# Fitting a nanobody to a DUF6756 family protein

How do you hold a surface where greasy side chains, acidic groups and exposed backbone lie side by side? Hydrophobic patches need a close fit, while polar groups need partners to replace the water they lose. That is the problem posed by our target, a DUF6756 family protein from a Pelagibius species.

Here is the target: MNTDLLANLRATVETLPAVKELESAKAQALVDNIAQKYVRDRGCIWWWENLAVAARTIDYGDSGAFGTIVKLTGPNPVVSLIVSDDEPEPWPVFKGPLSDVLHVVGEQWFFEYLLVDETENWCIFDTHHNRLVIAGDL

And here is the starting nanobody: DVQLVESGGGVVQPGGSLRLSCVASGYDISADIVGWYRQAPGKEREKVAHIIGYVFVYYADSAKGRFTISRDESKNTVYLQMNSLRPEDTAAYYCRARNNSRRRDYWGQGTLVTVSS

A model of the two together, with the target as the first chain:
Amino acid sequence: MNTDLLANLRATVETLPAVKELESAKAQALVDNIAQKYVRDRGCIWWWENLAVAARTIDYGDSGAFGTIVKLTGPNPVVSLIVSDDEPEPWPVFKGPLSDVLHVVGEQWFFEYLLVDETENWCIFDTHHNRLVIAGDL
Amino acid sequence: DVQLVESGGGVVQPGGSLRLSCVASGYDISADIVGWYRQAPGKEREKVAHIIGYVFVYYADSAKGRFTISRDESKNTVYLQMNSLRPEDTAAYYCRARNNSRRRDYWGQGTLVTVSS
């Protein structure tokens, strides 16, 4: 994991009491569940190119990802932020209201991540191609 | 080219009000994050307020209840309404627009707010 990115993420999260970093075992369990449910080849760098289920893609272009994410999810669900950032597992996971999670993401330069709903019924990948890949019931 | 131009700063007595404007050209100000920062003499630049994803509004503790951020997409403009101003609000105020996915981060030149009796 990029140590500068992780340190910056943690510094931002300290200012947001509603956001928690998951313990490593809980983070790994969540990531395992998402891989089992949605991913065909977990060993690939980009899971969004290797989904075992039908996926929707949305190009967000010049508008940026956040407005599109909010339109997809509704007002402010609790989500898990999985920090993949083109790195092999294990990945850090942060959980909180979408508004706070997007605050955390927005304080950084771009990195690849995915968002998962609290019940693991959908996930959204924010890709380096300026598009979202969405799997599950969203 | 992208430009952010702030206006509306000035000198005001404690308890007064000012409305700052930030007009964008060459860029859609409905970016992922738009907002206001300030820097007082001898201090670090700090966030005052921002809008995330068009809808989520954040205020620093120092601004809550006194300041309101808003936008007008038809004018490509973001506003900061500042009420109940205090001497410690004296600073240069900067507009920022950021699109993380495009690695774009734009700042305005600043507008000076002075609160003094």

Residues are numbered sequentially along each chain, without an antibody numbering scheme. Substitutions are always in the binder, and each candidate is compared with the baseline, the best design so far. Every structure and every change in binding is computed, and none is confirmed by measurement.

## Where CDR2 and CDR3 meet the target

We begin with G53I and S101W, and the predicted effect on binding is unfavorable. In CDR3, tryptophan trades serine's hydrogen bond to target Y60 for one to N130 and spreads across the Y60 loop. In CDR2, isoleucine settles against target F66 and G67, but its binder neighbors I52, Y54 and V55 lose contacts. Added bulk may displace CDR2, though we cannot separate the substitutions.

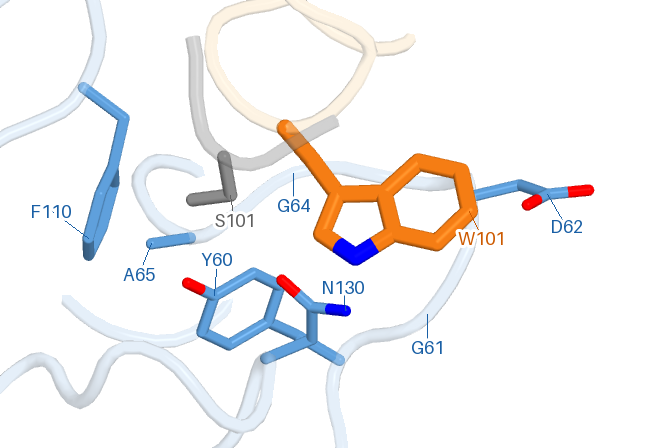
S101W near target Y60, D62 and N130, with the old side chain gray, the new one orange and target residues blue. Each close-up shows one of several predicted models, with close polar atoms joined by dashes; the text follows the consensus of the predictions, so the two can differ.

With N99I and R103Y, predicted affinity stays about where it is. Tyrosine finds target W109 and F110, while isoleucine cannot keep asparagine's hydrogen bond to the target D62 backbone. Binder N100 also loses backbone hydrogen bonds. Gains and losses may cancel, and we keep the starting design.

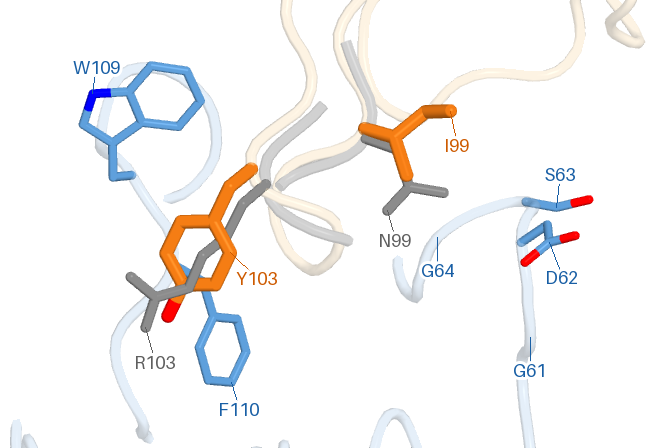
N99I and R103Y with target D62, W109 and F110.

The calculations indicate that F56Q with N100P strongly disfavors complex formation. No reliable pose emerges, so we have only the old contacts to go on. Binder F56 lies against target V70, N76, L98 and S99, and binder N100 bonds to the backbone of target V105, G106 and Q108. Glutamine is far less hydrophobic and proline cannot donate hydrogen bonds, so either could be costly.

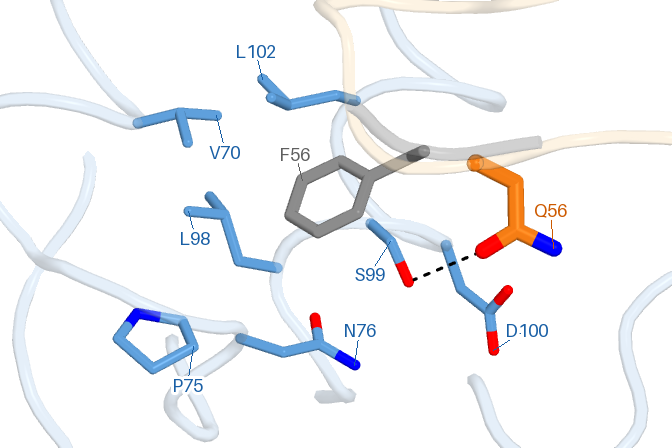
F56Q among target V70, N76, L98 and S99.

Next come Y54F and S101Y, and the computed call is unfavorable. Without its hydroxyl, binder residue 54 leaves target G67. The new tyrosine touches target Y60 and N130 but lacks serine's hydrogen bond, and binder H50 loses target H103. Either substitution could be responsible.

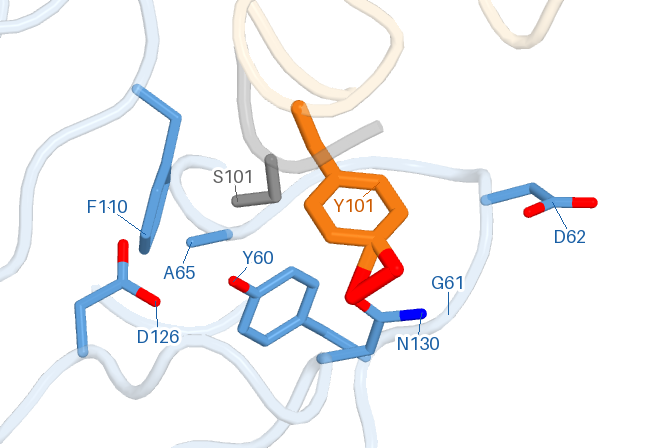
S101Y beside target Y60, F110 and N130.

If we combine G53F, Y58S, S101K and R102N, affinity is expected to fall sharply. The binder cannot be placed with confidence. We have removed a ring that rests on target H103 and the arginine that pairs with target D62, while enlarging small residues in both loops. Any of these might contribute.

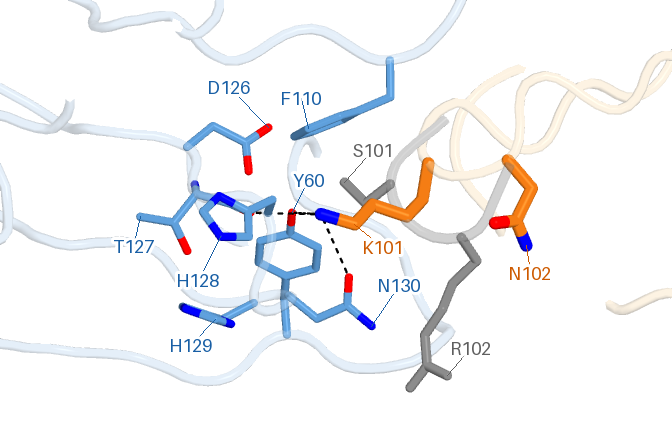
S101K and R102N with target Y60, D126 and N130.

## The target helices and the loop leading into them

By calculation, D32T, G53T, F56S and R102Q together weigh heavily against the complex. Again there is no trustworthy pose. In the baseline, D32 of CDR1 bonds to the backbone of target A65 and F66, binder F56 covers target V70, and binder R102 forms a salt bridge with target D62. This candidate alters all those attachments at once.

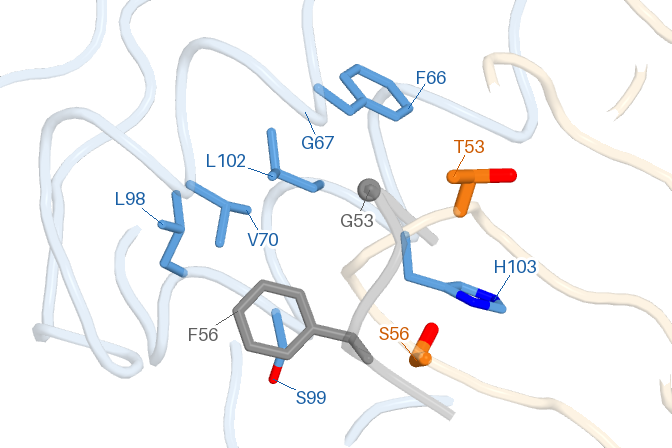
F56S and G53T near target F66, G67, V70 and L98.

F56H is tested alone, and the prediction for binding is unfavorable. Histidine still reaches target V70, N76 and S99, but loses L98, and neighboring binder V55 comes away from target V70. We can infer that a ring is not enough here: the patch seems to prefer the larger, greasier phenylalanine.

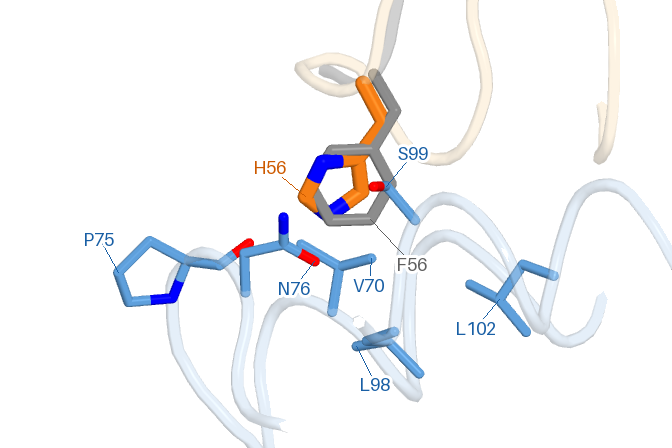
F56H with target V70, N76, L98 and S99.

With D32S and G53I, modelled affinity decreases. Isoleucine again meets target F66 and G67, but serine gives up aspartate's hydrogen bonds to target A65 and F66. Those residues begin a helix, where free backbone NH groups typically welcome a carboxylate. Losing that cap is a plausible cost, although G53I may share the blame.

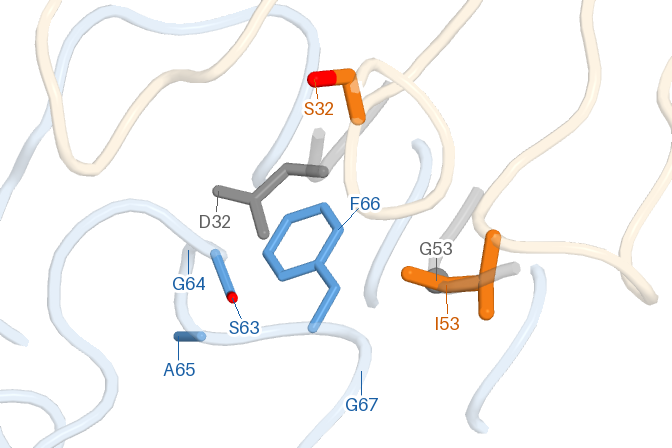
D32S and G53I beside target G64, A65, F66 and G67.

## CDR3 near target Y60

The calculations indicate that Y54V, S101R, R102K and D105M jointly disfavor binding. Yet the new arginine forms a salt bridge with target D126 and hydrogen bonds to Y60 and N130, lysine keeps the bridge to target D62, and methionine reaches target W109. Against that, binder residue 54 leaves target G67, and binder N100 loses contacts with target V105 and G106. The contacts alone do not explain the result.

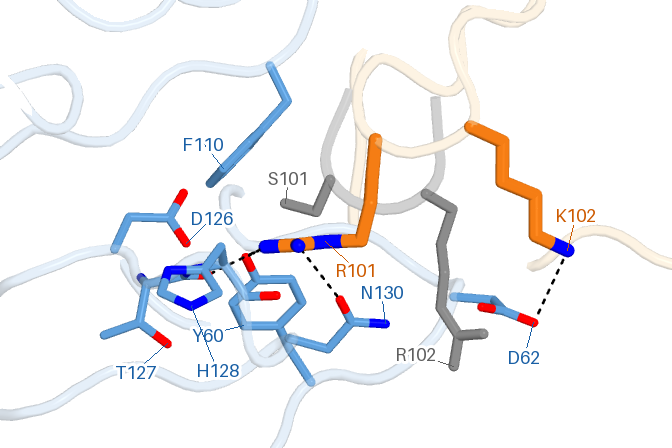
S101R and R102K with target Y60, D62, D126 and N130.

Now take S101G alone: the predicted call is favorable. Glycine gives up the hydrogen bond and packing with target Y60, and binder N100 loosens its hold on target V105 and G106, while binder R103 gains target F110. Why should that help? Perhaps glycine lets CDR3 adopt a more comfortable shape. That would fit the poorer candidates carrying tryptophan, tyrosine, lysine or arginine here, although each had other substitutions. S101G enters the baseline.

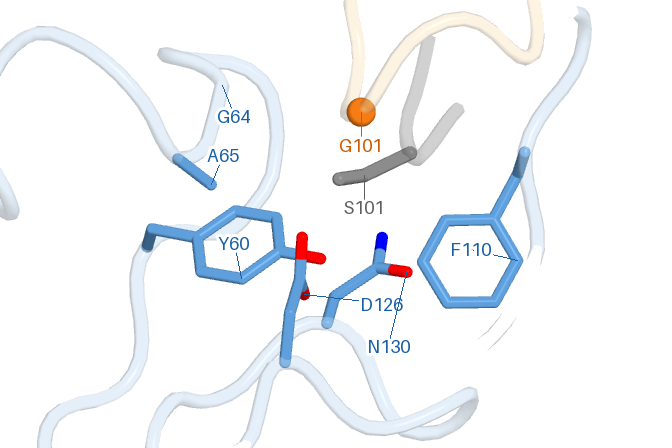
S101G near target Y60, G64 and F110.

## Around target H103 and G106

With I52V, affinity is predicted to decrease. The shorter side chain keeps target F66 and L102 but no longer reaches H103, and binder F56 loses target L98. In this setting, trimming the side chain appears to loosen CDR2's packing.

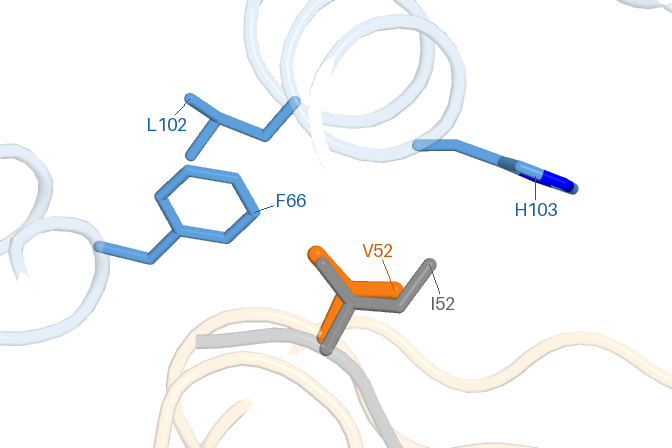
I52V against target F66, L102 and H103.

For I52W with F56L, the calculations strongly disfavor a complex and offer no dependable arrangement. Tryptophan may overfill isoleucine's space against target F66, L102 and H103, while leucine may cover the target V70 patch less well than phenylalanine.

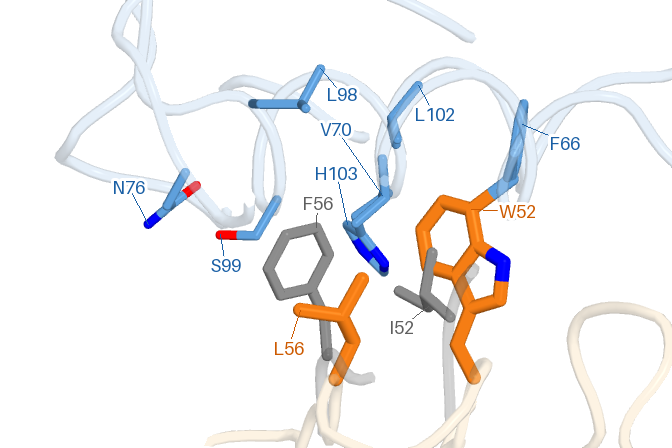
I52W and F56L with target F66, V70, L102 and H103.

I52V, Y58F, R98V and R102K are evaluated together, and the computed verdict is favorable. Phenylalanine keeps tyrosine's contact with target H103 and adds target S99 and D100. Binder V52 now reaches target H103 as well as F66 and L102.

In CDR3, V98 gives up arginine's hydrogen bonds to the backbone of target E107 and Q108. Binder R102, which in this baseline lies across target F66 and the region from V105 to F110, becomes a lysine touching target Q108 and W109. Binder N100 gains bonds to the backbone of target G61 and G64, suggesting that the loop resettles. All four substitutions carry forward, but none can claim the credit, particularly as I52V alone was unfavorable.

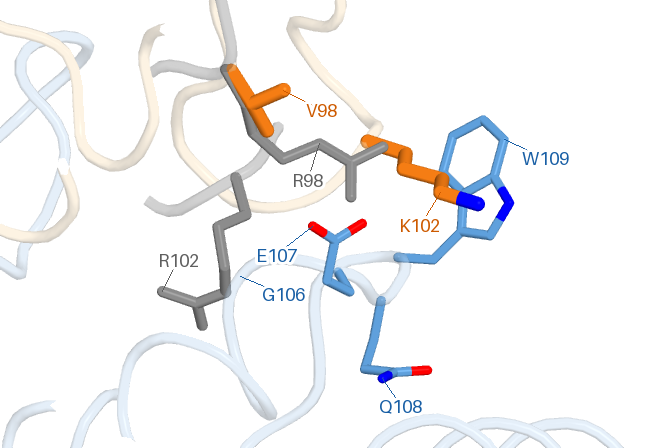
R102K and R98V near target G106, E107, Q108 and W109, with the old binder laid onto the new pose.

## Between target D62 and N130

Given S30D, Y54G, N99Y and R104L, expected affinity hardly moves. Binder residue 30 still only grazes target S63, and glycine drops the contact with target G67. Tyrosine loses hydrogen bonds to the backbone of target D62 and S63, and leucine loses a salt bridge to D62. Binder V55 gains target V70, which may compensate, or the lost contacts may be worth little. The baseline stands.

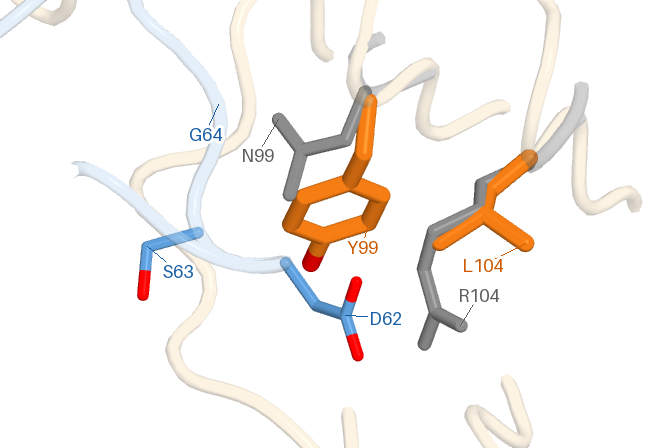
N99Y and R104L beside target D62, S63 and G64.

Our calculations indicate that V52I, N99Y, N100Q and R104L disfavor complex formation. Isoleucine touches the same residues as valine, while tyrosine and leucine again release target D62. This time binder residue 100 also leaves target G61, G64 and N130, with glutamine turning toward target F66, V105 and F110. Surrendering still more of the D62 loop may be the cost, but no substitution is isolated.

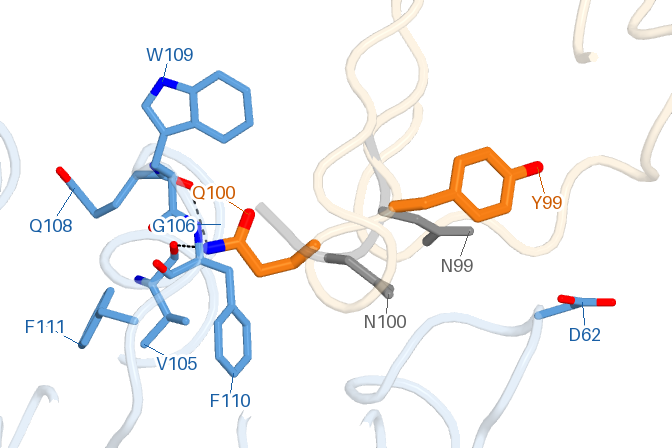
N100Q and N99Y with target D62, V105, Q108 and F110.

For S30D with N100R, the predicted effect is favorable. Arginine also gives up asparagine's bonds and lies against target F66 and F110, but it bonds to the backbone of target F111 and forms a salt bridge with D126. Its long stem and charged tip seem suited to aromatic rings beside an acid, a charge pairing that glutamine and proline cannot offer. Binder G101 gains backbone bonds to target S63 and N130, and binder D30 bonds backbone to backbone with target G64. Both substitutions join the baseline, with their separate shares unknown.

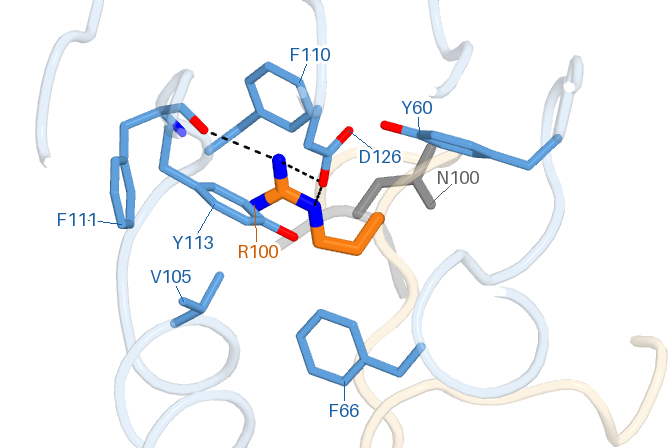
N100R among target F66, F110, F111 and D126.

With R103V, computed affinity drops steeply. In this baseline, arginine rests on target F110 and hydrogen bonds to target N130 and the H128 backbone. Valine makes no lasting contact, and binder G101 loses its bonds too, so arginine probably braces the loop. The earlier candidate containing R103Y was about neutral, but at that stage the arginine scarcely met the target.

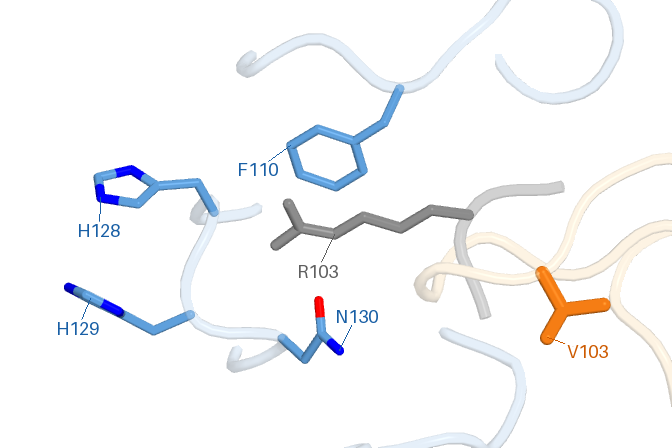
R103V with target F110, H128 and N130.

## The whole interface

The best design carries S30D, I52V, Y58F, R98V, N100R, S101G and R102K. It is predicted to bind far better than the start, and its interface is modelled with confidence.

Here is its sequence: DVQLVESGGGVVQPGGSLRLSCVASGYDIDADIVGWYRQAPGKEREKVAHIVGYVFVFYADSAKGRFTISRDESKNTVYLQMNSLRPEDTAAYYCRAVNRGKRRDYWGQGTLVTVSS

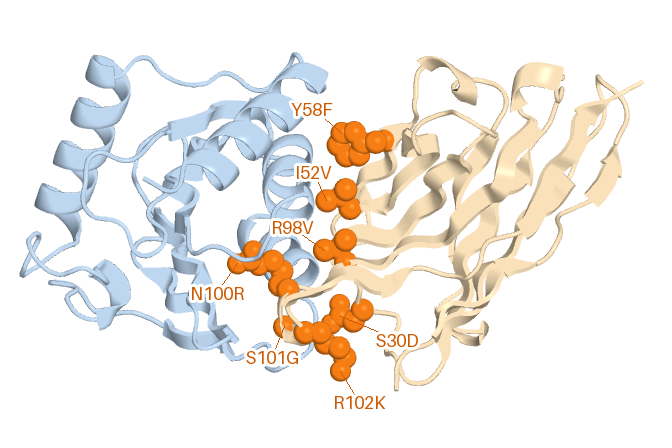
The final complex, with the target pale blue, the binder pale orange and side chains that differ from the start as orange spheres.

So what does this target want? Against its helices, the predictions favor closely fitted hydrophobic groups: a modest branched side chain at binder position 52, phenylalanine at 56 and an aromatic ring at 58. The favored design also keeps binder D32 capping the helix at target A65 and F66, with binder K47 and R96 pairing with target E107.

In CDR3, the predictions favor glycine at 101, an arginine at 100 that reaches target D126, and another at 103 that engages target F110, H128 and N130. Binder K102 supplies a positive partner for target D62.

The predictions argue against polar replacements at binder position 56 and a short hydrophobic residue at 103. Less directly, since the substitutions came in groups, they discourage bulk at 52, 53 or 101 and removing the carboxylate at 32. Judge each side chain together with its loop, because extra contacts at one position can come with losses next door.